# A nanobody against a VHS domain-containing protein from Rhabditida

A tryptophan on one of the target's helices lay against the CDR2 loop of the starting nanobody. The target was a VHS domain-containing protein from Rhabditida, possibly a single domain of it, and the site was mostly helical.

Target sequence: MPIFGEAPSPYDETVEKVTAETCTTENWTLILDICDRVIADQNKGAKLCLLSVKKRLNHRDPHVVLLALSLLDSLWSNCGVAFRREVSSREFSQELSFKATHVSWEHFIDMR

Starting nanobody: EVQLVESGGGLVQAGGSLRLSCVASGITIGNHVLAWYRQPPGNERDWVATIVAGLGFAADSVKGRFTVSRDNAKNTLYLQMNSLEPEDTATYYCWDLRNRIWGQGTLVTVSS

The two are predicted to dock like this:
């Protein structure tokens, strides 16, 4: 287990890849692969995928957090009702509200 | 090129309602994080509401009174403002997180 973080998830590698700070365009092949895996694992897939997304939402680089929010929108649209239910949970939606608000503050310090 | 154009502002008496619109071009609003901010006269811009993954989040000061929504067919973000108070007087801005762009704003004046 990581000393400072959430438990490992089988989605970590792919989610990290699509939210890397070097990304300029969406990688739809990987995004749809994530959705196929989430749908195939109806029991745990959505929760495990969101665990990986939460790690990227907690990243120190605001660009990574922005890409994680954009990934979340793409997954919400494509990964079915079980995923949408997990995103809508009180626990996750409260964290999402906080990140959406506070990421904007950090960006505004450097904008011209 | 991405553009955001706000409209629907105006003068309204306390207790009244207004619906603001933000028409987007150059993006499909369903896959972008979009938000409303407001700037009261002589003050900094404050976060009002954000829509992420089909979920609306609002600042505590407007929760229960303001509702953010979108119409994908019209590529338009809305802010429904009810039970308006003089403290809601501000220029309201639409903001796109991914492109870090603002609209030009629409002025809302709430008289007592």
């Amino acid at each position: 287990m990581p000393i400072f973080g959430e438990a490992p998830s089988p989605y970590d590698e792919t989610v990290e890849k699509v939210t890397a700070e070097t990304c300029t365009t969406e990688n739809w092949t990987l995004i749809l692969d994530i959705c196929d895996r989430v749908i195939a694992d109806q029991n745990k897939g959505a929760k495990l995928c969101l665990l990986s997304v939460k790690k990227r939402l907690n990243h120190r680089d605001p660009h990574v957090v922005l890409l994680a929010l954009s990934l979340l929108d793409s997954l919400w649209s494509n990964c079915g009702v079980a995923f949408r239910r997990e995103v809508s949970s009180r626990e996750f939606s409260q964290e999402l509200s906080f990140k959406a608000t506070h990421v904007s503050w950090e960006h505004f310090i450097d904008m011209r | 090129e991405v553009q955001l154009v706000e409209s629907g502002g105006g003068l309204v008496q306390a207790g009244g309602s207004l619906r603001l619109s933000c028409v987007a071009s150059g993006i499909t609003i369903g896959n972008h994080v979009l938000a409303w901010y407001r700037q009261p006269p002589g003050n900094e811009r404050d976060w009002v509401a954000t829509i992420v993954a089909g979920l609306g989040f609002a600042a505590d000061s407007v929760k229960g009174r303001f509702t953010v929504s979108r119409d994908n067919a019209k590529n338009t973000l809305y802010l429904q403002m009810n039970s308006l108070e003089p403290e809601d007087t501000a220029t309201y801005y639409c903001w796109d997180l991914r492109n870090r762009i603002w609209g030009q704003g629409t002025l809302v004046t709430v008289s007592s």

All structures and outcomes here were computed, and none was measured. Residues are numbered sequentially along each chain, without an antibody numbering scheme.

That tryptophan, Trp76, met the binder's Ala53. Nearby, the binder's Leu55 and Phe57 covered the target's Val87 and Leu96, while in CDR3 Leu97 rested on the target's Leu66 and Leu69. Each mutant was made from the best design so far and compared with it.

## 1. A53F

A53F scored level with the starting design and was not kept. The binder's Ala53 had rested on the target's Trp76 and made backbone hydrogen bonds to Asp73 and Trp76. Phenylalanine lay against both residues and Leu72, but without those bonds. Elsewhere, the binder's Tyr37 reached the target's Trp105, while contacts with Leu69 and Val87 and a salt bridge to Glu26 disappeared. Gains and losses seemed to cancel.

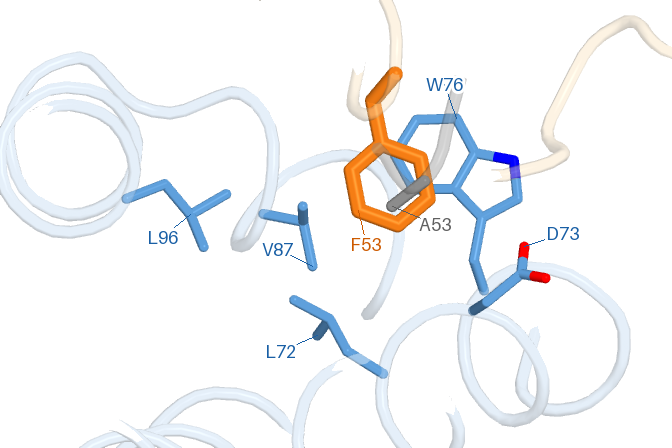
A53F beside the target's Leu72, Asp73 and Trp76, with the old side chain gray, the new one orange and target residues blue. Only one of the repeated predictions is pictured each time, with dashes for its possible hydrogen bonds; the text goes by what most predictions agree on, which may be fewer bonds.

## 2. R98L

R98L was predicted to be tolerated, with no gain, and was set aside. The binder's Arg98 had formed the salt bridge to the target's Glu26 and a hydrogen bond to Ser70. Leucine could make neither and only grazed Leu67 and Ser70, and the binder's Leu97 left the target's Leu69. The arginine's polar bonds were apparently dispensable here.

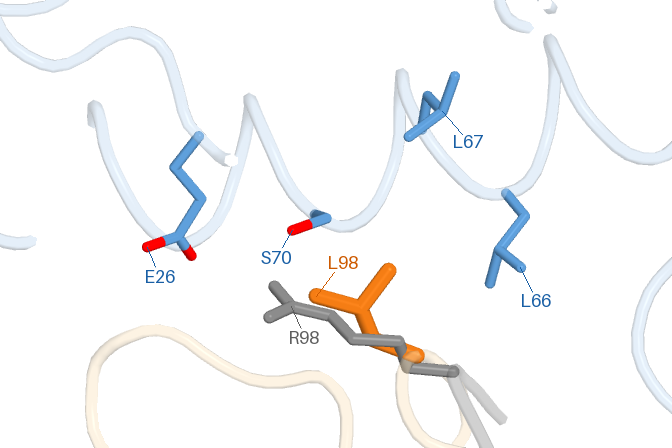
R98L near the target's Glu26, Leu67 and Ser70.

## 3. G54N

With G54N the modelled interface deteriorated. The binder's Gly54 had only brushed the target's Asp73 and Trp76, and the mutant could not be placed reliably. Glycine permits tight turns and close approaches, so a side chain may have disturbed CDR2.

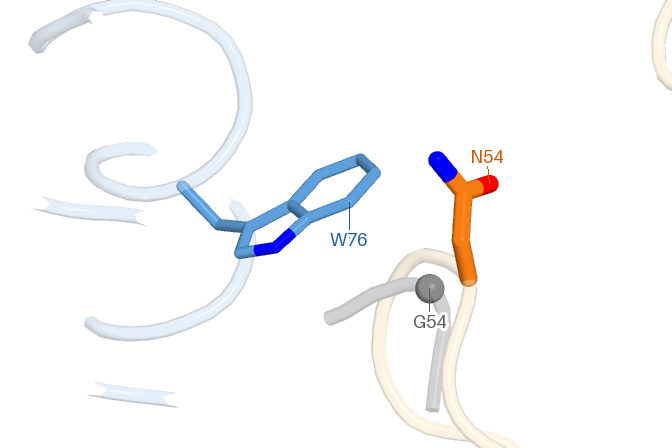
G54N laid onto the earlier design's pose, beside the target's Trp76.

## 4. L55P

L55P was predicted to bind more weakly. The binder's Leu55 had lain against the target's Val87 and Ser88, and with proline the complex had no dependable arrangement. Proline has less nonpolar reach and restricts the backbone, either of which could have mattered.

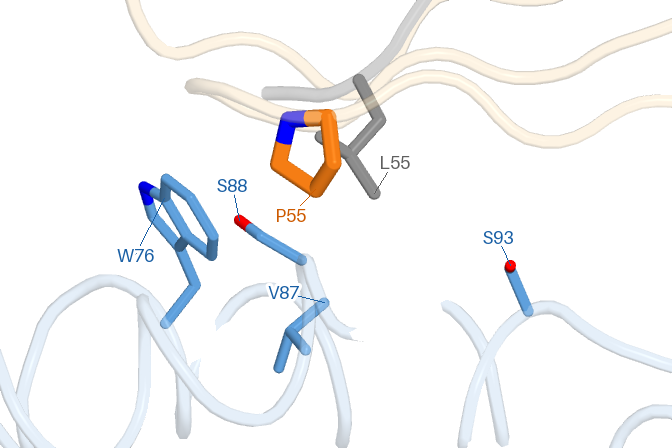
L55P near the target's Trp76, Val87 and Ser88.

## 5. R100N

R100N left predicted binding about unchanged and was not adopted. The binder's Arg100 had made glancing contact with the target's His63 and Leu66, whereas asparagine settled against Arg112. The binder also lost Ala53's backbone bond to Trp76 and Leu97's contact with Leu69. Position 100 seemed to contribute little in this pose.

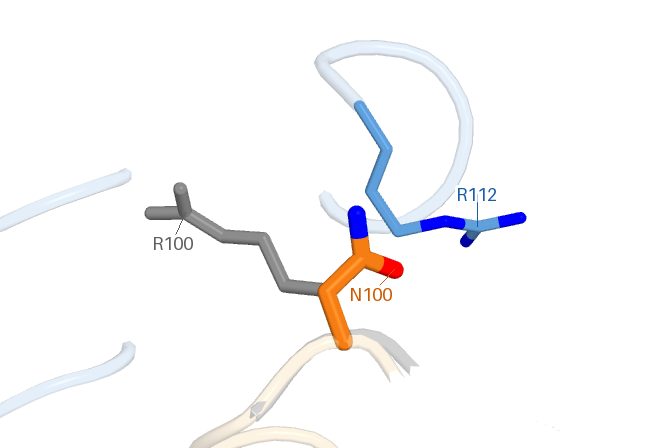
R100N beside the target's Arg112, with the old binder laid onto the new pose.

## 6. T50W + V52T + A53V

This mutant scored below the starting design. In the binder, Thr50 had lacked a steady partner, Val52 had skimmed the target's Leu72, Asp73 and Leu96, and Ala53 had sat against Trp76. The mutations added bulk at 50, polarity at 52 and branching at 53. No reliable complex emerged, and their separate effects were unknown.

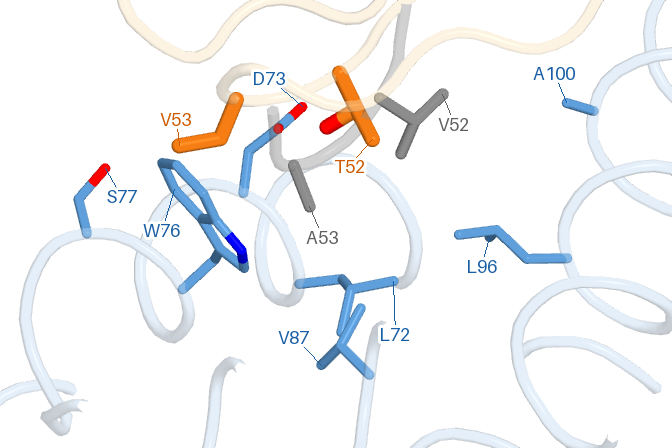
A53V and V52T laid onto the earlier design's pose, near the target's Leu72, Asp73, Trp76 and Leu96.

## 7. L55A

L55A was predicted to be damaging. Alanine trimmed away most of the binder side chain that had covered the target's Val87 and Ser88, and the binding mode became uncertain. Since alanine imposes none of proline's backbone restrictions, the loss of nonpolar bulk was a plausible cause common to both.

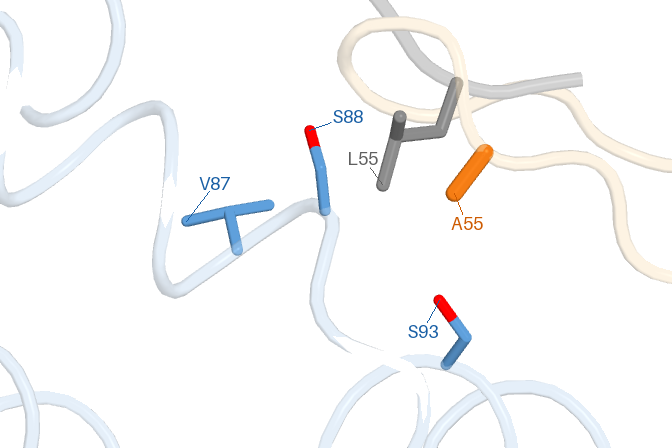
L55A near the target's Val87, Ser88 and Ser93.

## 8. L55E

The modelled interface also deteriorated with L55E. Glutamate put a negative charge where the binder's leucine had met the target's Val87 and Ser88, and no trustworthy placement was found. Size without hydrophobic character appeared insufficient.

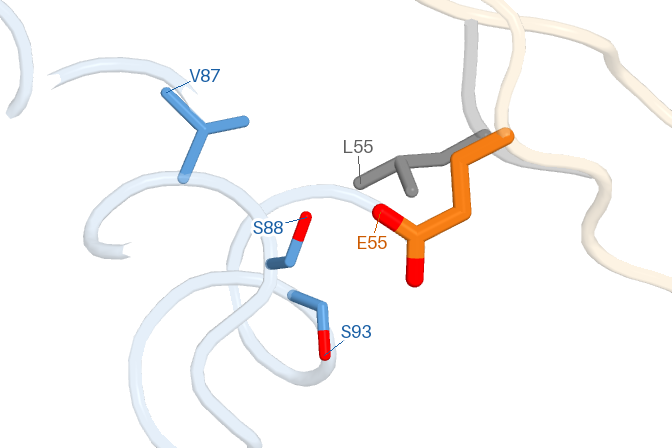
L55E laid onto the earlier design's pose, near the target's Val87, Ser88 and Ser93.

## 9. L97F

L97F was predicted to bind more tightly and became the best design so far. The binder's Leu97 had touched the target's Leu66 and Leu69. Phenylalanine kept Leu66 and reached Trp105 and Phe108, whose aromatic rings probably suited its broad, flat side chain.

The wider interface shifted too. The binder's Tyr37 gained a hydrogen bond to the backbone of the target's Trp105, and its Val33 reached Ser70. The binder's Trp47 left Thr101, and its Leu55 left Val87 and Ser88. The gain came even though the binder's Asp46 now lay near the target's similarly charged Glu106.

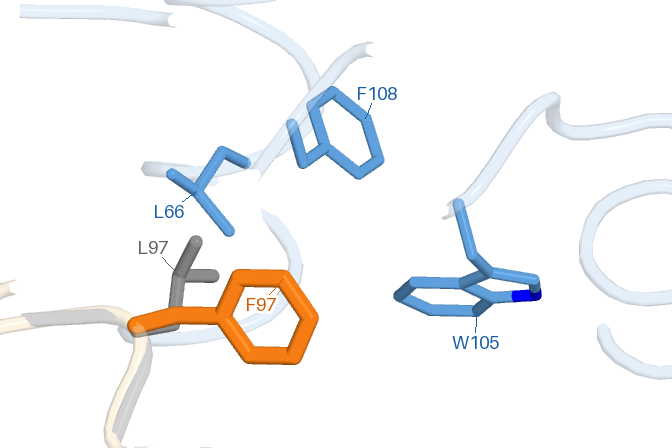
L97F among the target's Leu66, Trp105 and Phe108, with the old binder laid onto the new pose.

## 10. L55T

L55T scored below the L97F design. By now the binder's Leu55 made only faint contact with the target's Ser93 and Leu96, yet the smaller, more polar threonine left the complex without a convincing arrangement. Such light contacts did not explain the loss. Leucine may also have supported the shape of CDR2.

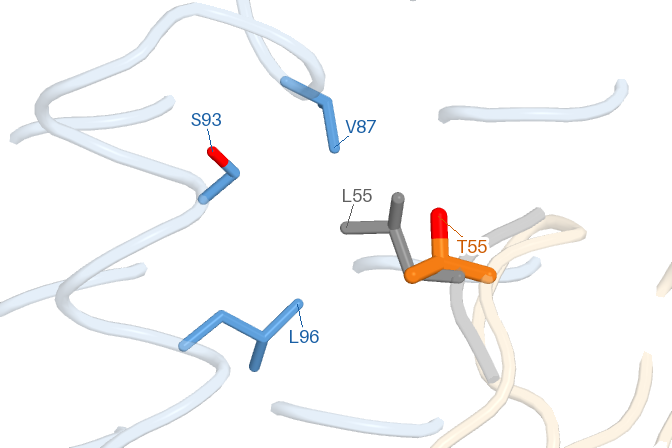
L55T laid onto the earlier design's pose, near the target's Val87, Ser93 and Leu96.

## 11. V33L

V33L improved the modelled interface greatly and was carried forward with L97F. The binder's Val33 had rested on the target's Leu69 and Ser70. Leucine kept both and extended to Asp73, probably filling space along the helix that valine was too short to occupy. The binder's Asn31 also gained a hydrogen bond to the target's Asn78, and its Arg98 came to lie against Trp28 while giving up the bond to Ser70.

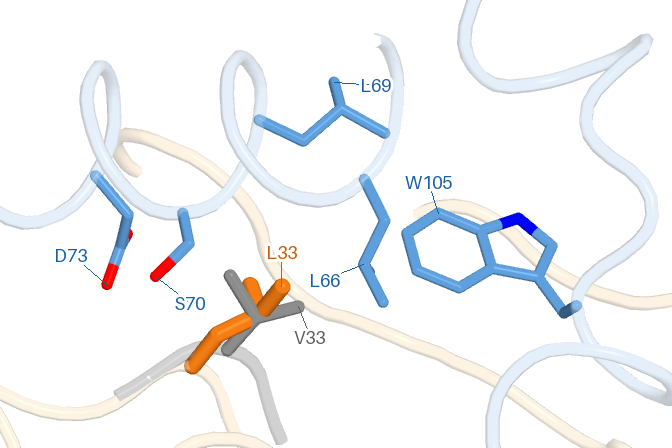
V33L against the target's Leu69, Ser70 and Asp73.

## 12. A53W

A53W was predicted to bind far more weakly. The binder's Ala53 had nestled against the target's Leu72 and Trp76, with backbone bonds to Asp73 and Trp76. With tryptophan, no credible complex was obtained. Phenylalanine had been tolerated in the starting design, so either tryptophan exceeded the available room or the altered interface had become less accommodating.

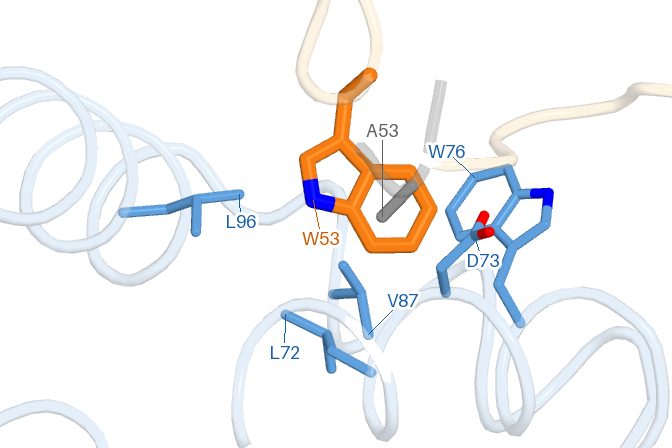
A53W near the target's Leu72, Asp73 and Trp76.

## 13. L33F + A53L + R98P

These mutations together were predicted to be severely damaging. They enlarged the binder's Leu33, which had lain along the target's Leu69, Ser70 and Asp73, and its Ala53 beside Leu72 and Trp76. Proline also replaced the arginine that met Glu26 and Trp28. Crowding or loop distortion could have been responsible, but the mutant's placement was uncertain and no mutation could be singled out.

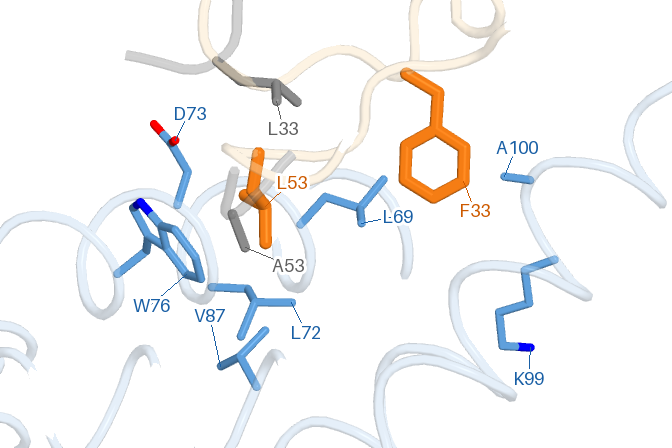
A53L and L33F near the target's Leu69, Leu72, Asp73 and Trp76.

## 14. G30Y + L55I + F57Y

This combination was predicted to be advantageous, and all three mutations joined the best design so far. The binder's Tyr30 kept glycine's backbone hydrogen bond to the target's Ser77 and added side-chain packing there. Tyr57 covered the target's Leu96, Ser97 and Ala100 as phenylalanine had. Ile55 had no persistent partner, where leucine had grazed Ser93 and Leu96, but it preserved a large nonpolar side chain. The added packing at Ser77 may have helped, although no mutation was tested alone.

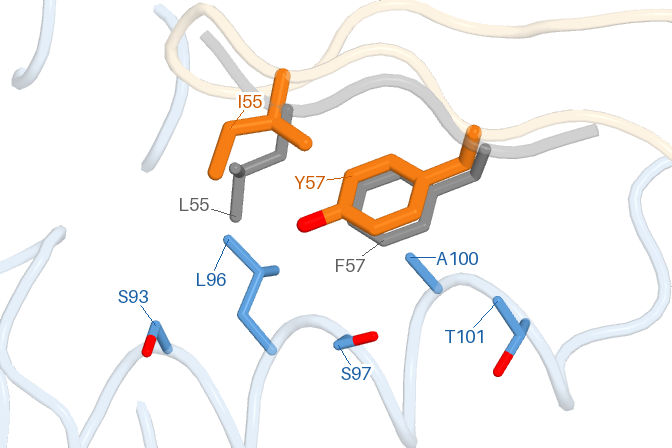
F57Y and L55I near the target's Ser93, Leu96, Ser97 and Ala100.

## 15. G54S + R98K + R100P

The modelled interface deteriorated sharply in this mutant. The binder's Gly54 had sat lightly by the target's Asp73 and Trp76, Arg98 had engaged Glu26 and Trp28, and Arg100 had by now formed hydrogen bonds to the backbone of Ile109 and Met111. Lysine kept the charge at 98, but proline could not donate the bonds at 100, and serine replaced a possibly important glycine. With no reliable structure, the cause stayed unresolved.

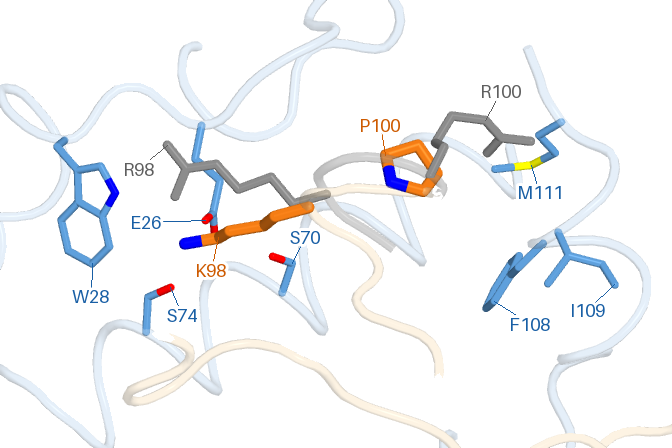
R98K and R100P laid onto the earlier design's pose, near the target's Glu26, Trp28, Ile109 and Met111.

## 16. N31W + T50Y + R100Y

This mutant scored far below the best design so far. The binder's Asn31 had touched the target's Trp28 and bonded to Asn78. Tryptophan lost that bond but spread across Glu26, Trp28, Ile31, Ser70, Leu71 and Ser74. The binder's Tyr50 kept threonine's contact with Trp105 and added a bond to the backbone of Ala100, while its Tyr100 bonded to His63 in place of Ile109 and Met111.

Meanwhile, the binder's Tyr30 switched its backbone bond from Ser77 to Ser74, Leu33 left Asp73, and Tyr37 stopped packing against Trp105. The large rings may have displaced a better fit, so that the new contacts did not repay the lost ones.

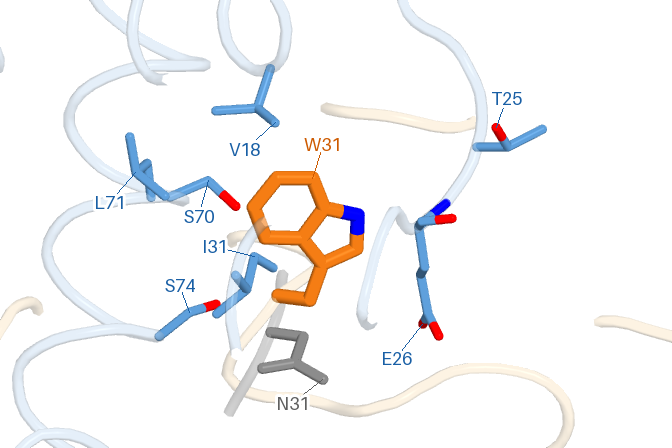
N31W near the target's Glu26, Ile31, Ser70, Leu71 and Ser74, with the old binder laid onto the new pose.

## 17. L33F + G54S + R98Y

Much weaker binding was predicted for this mutant, which could not be positioned with confidence. Rings replaced the binder's Leu33, along the target's Leu69, Ser70 and Asp73, and its Arg98, beside Glu26 and Trp28. Serine replaced Gly54 near Trp76. L33F and G54S had each appeared in another badly scoring combination, which made them suspects without isolating either.

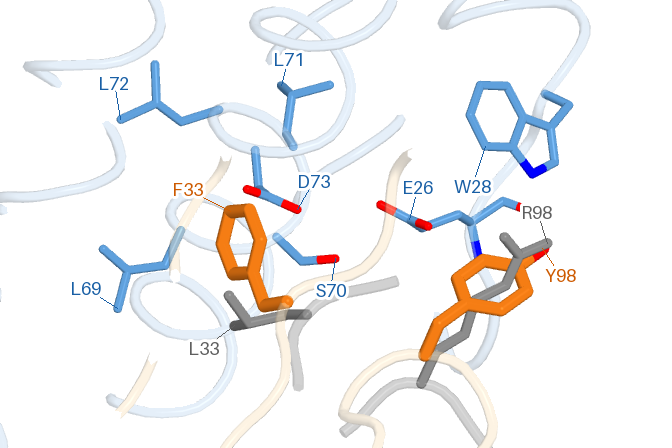
L33F and R98Y laid onto the earlier design's pose, near the target's Glu26, Trp28, Leu69, Ser70 and Asp73.

## What this target wants from a binder

The best design overall was mutant 14, carrying G30Y + V33L + L55I + F57Y + L97F. It scored far above the start, and its interface was predicted with confidence.

Final nanobody: EVQLVESGGGLVQAGGSLRLSCVASGITIYNHLLAWYRQPPGNERDWVATIVAGIGYAADSVKGRFTVSRDNAKNTLYLQMNSLEPEDTATYYCWDFRNRIWGQGTLVTVSS

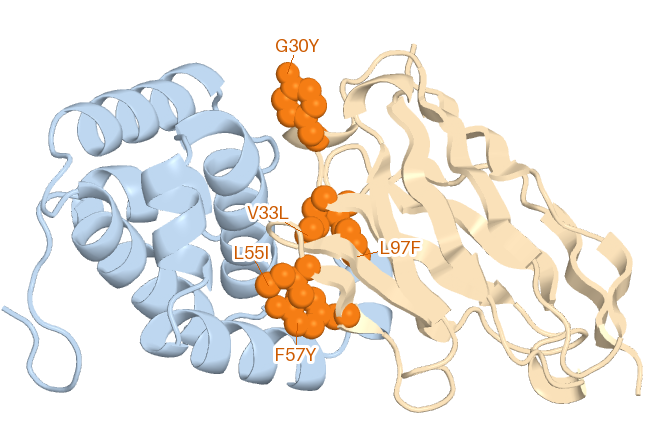
The final complex, with the target pale blue, the binder pale orange and side chains that differ from the start as orange spheres.

The predictions most clearly favored two modest nonpolar enlargements in the binder: leucine at 33, along the target's Leu69, Ser70 and Asp73, and phenylalanine at 97, among Leu66, Trp105 and Phe108. The target's Trp105 was a hub, also meeting the binder's Tyr37, Trp47, Thr50 and Val52, while neighboring Ile109 met Tyr37, Trp95 and Trp102.

In CDR2, the predictions favored keeping Ala53 against the target's Trp76, glycine at 54, leucine or isoleucine at 55, and an aromatic ring at 57 over Leu96 and Ala100. Tyrosine at 30 was supported only as part of a combination. Polar contacts completed the interface, from the binder's Asn31 to Asn78, Arg70 to Asp73, Arg98 to Glu26, and Arg100 to the backbone of Ile109 and Met111. Arg98 and Arg100 were replaceable at the start, but were never mutated singly in the improved designs.

The predictions argued against tryptophan at 53, asparagine at 54, and small, polar, charged or proline residues at 55. Every combination that placed a bulky ring at 31, 33 or 50 also scored worse, though individual blame remained uncertain.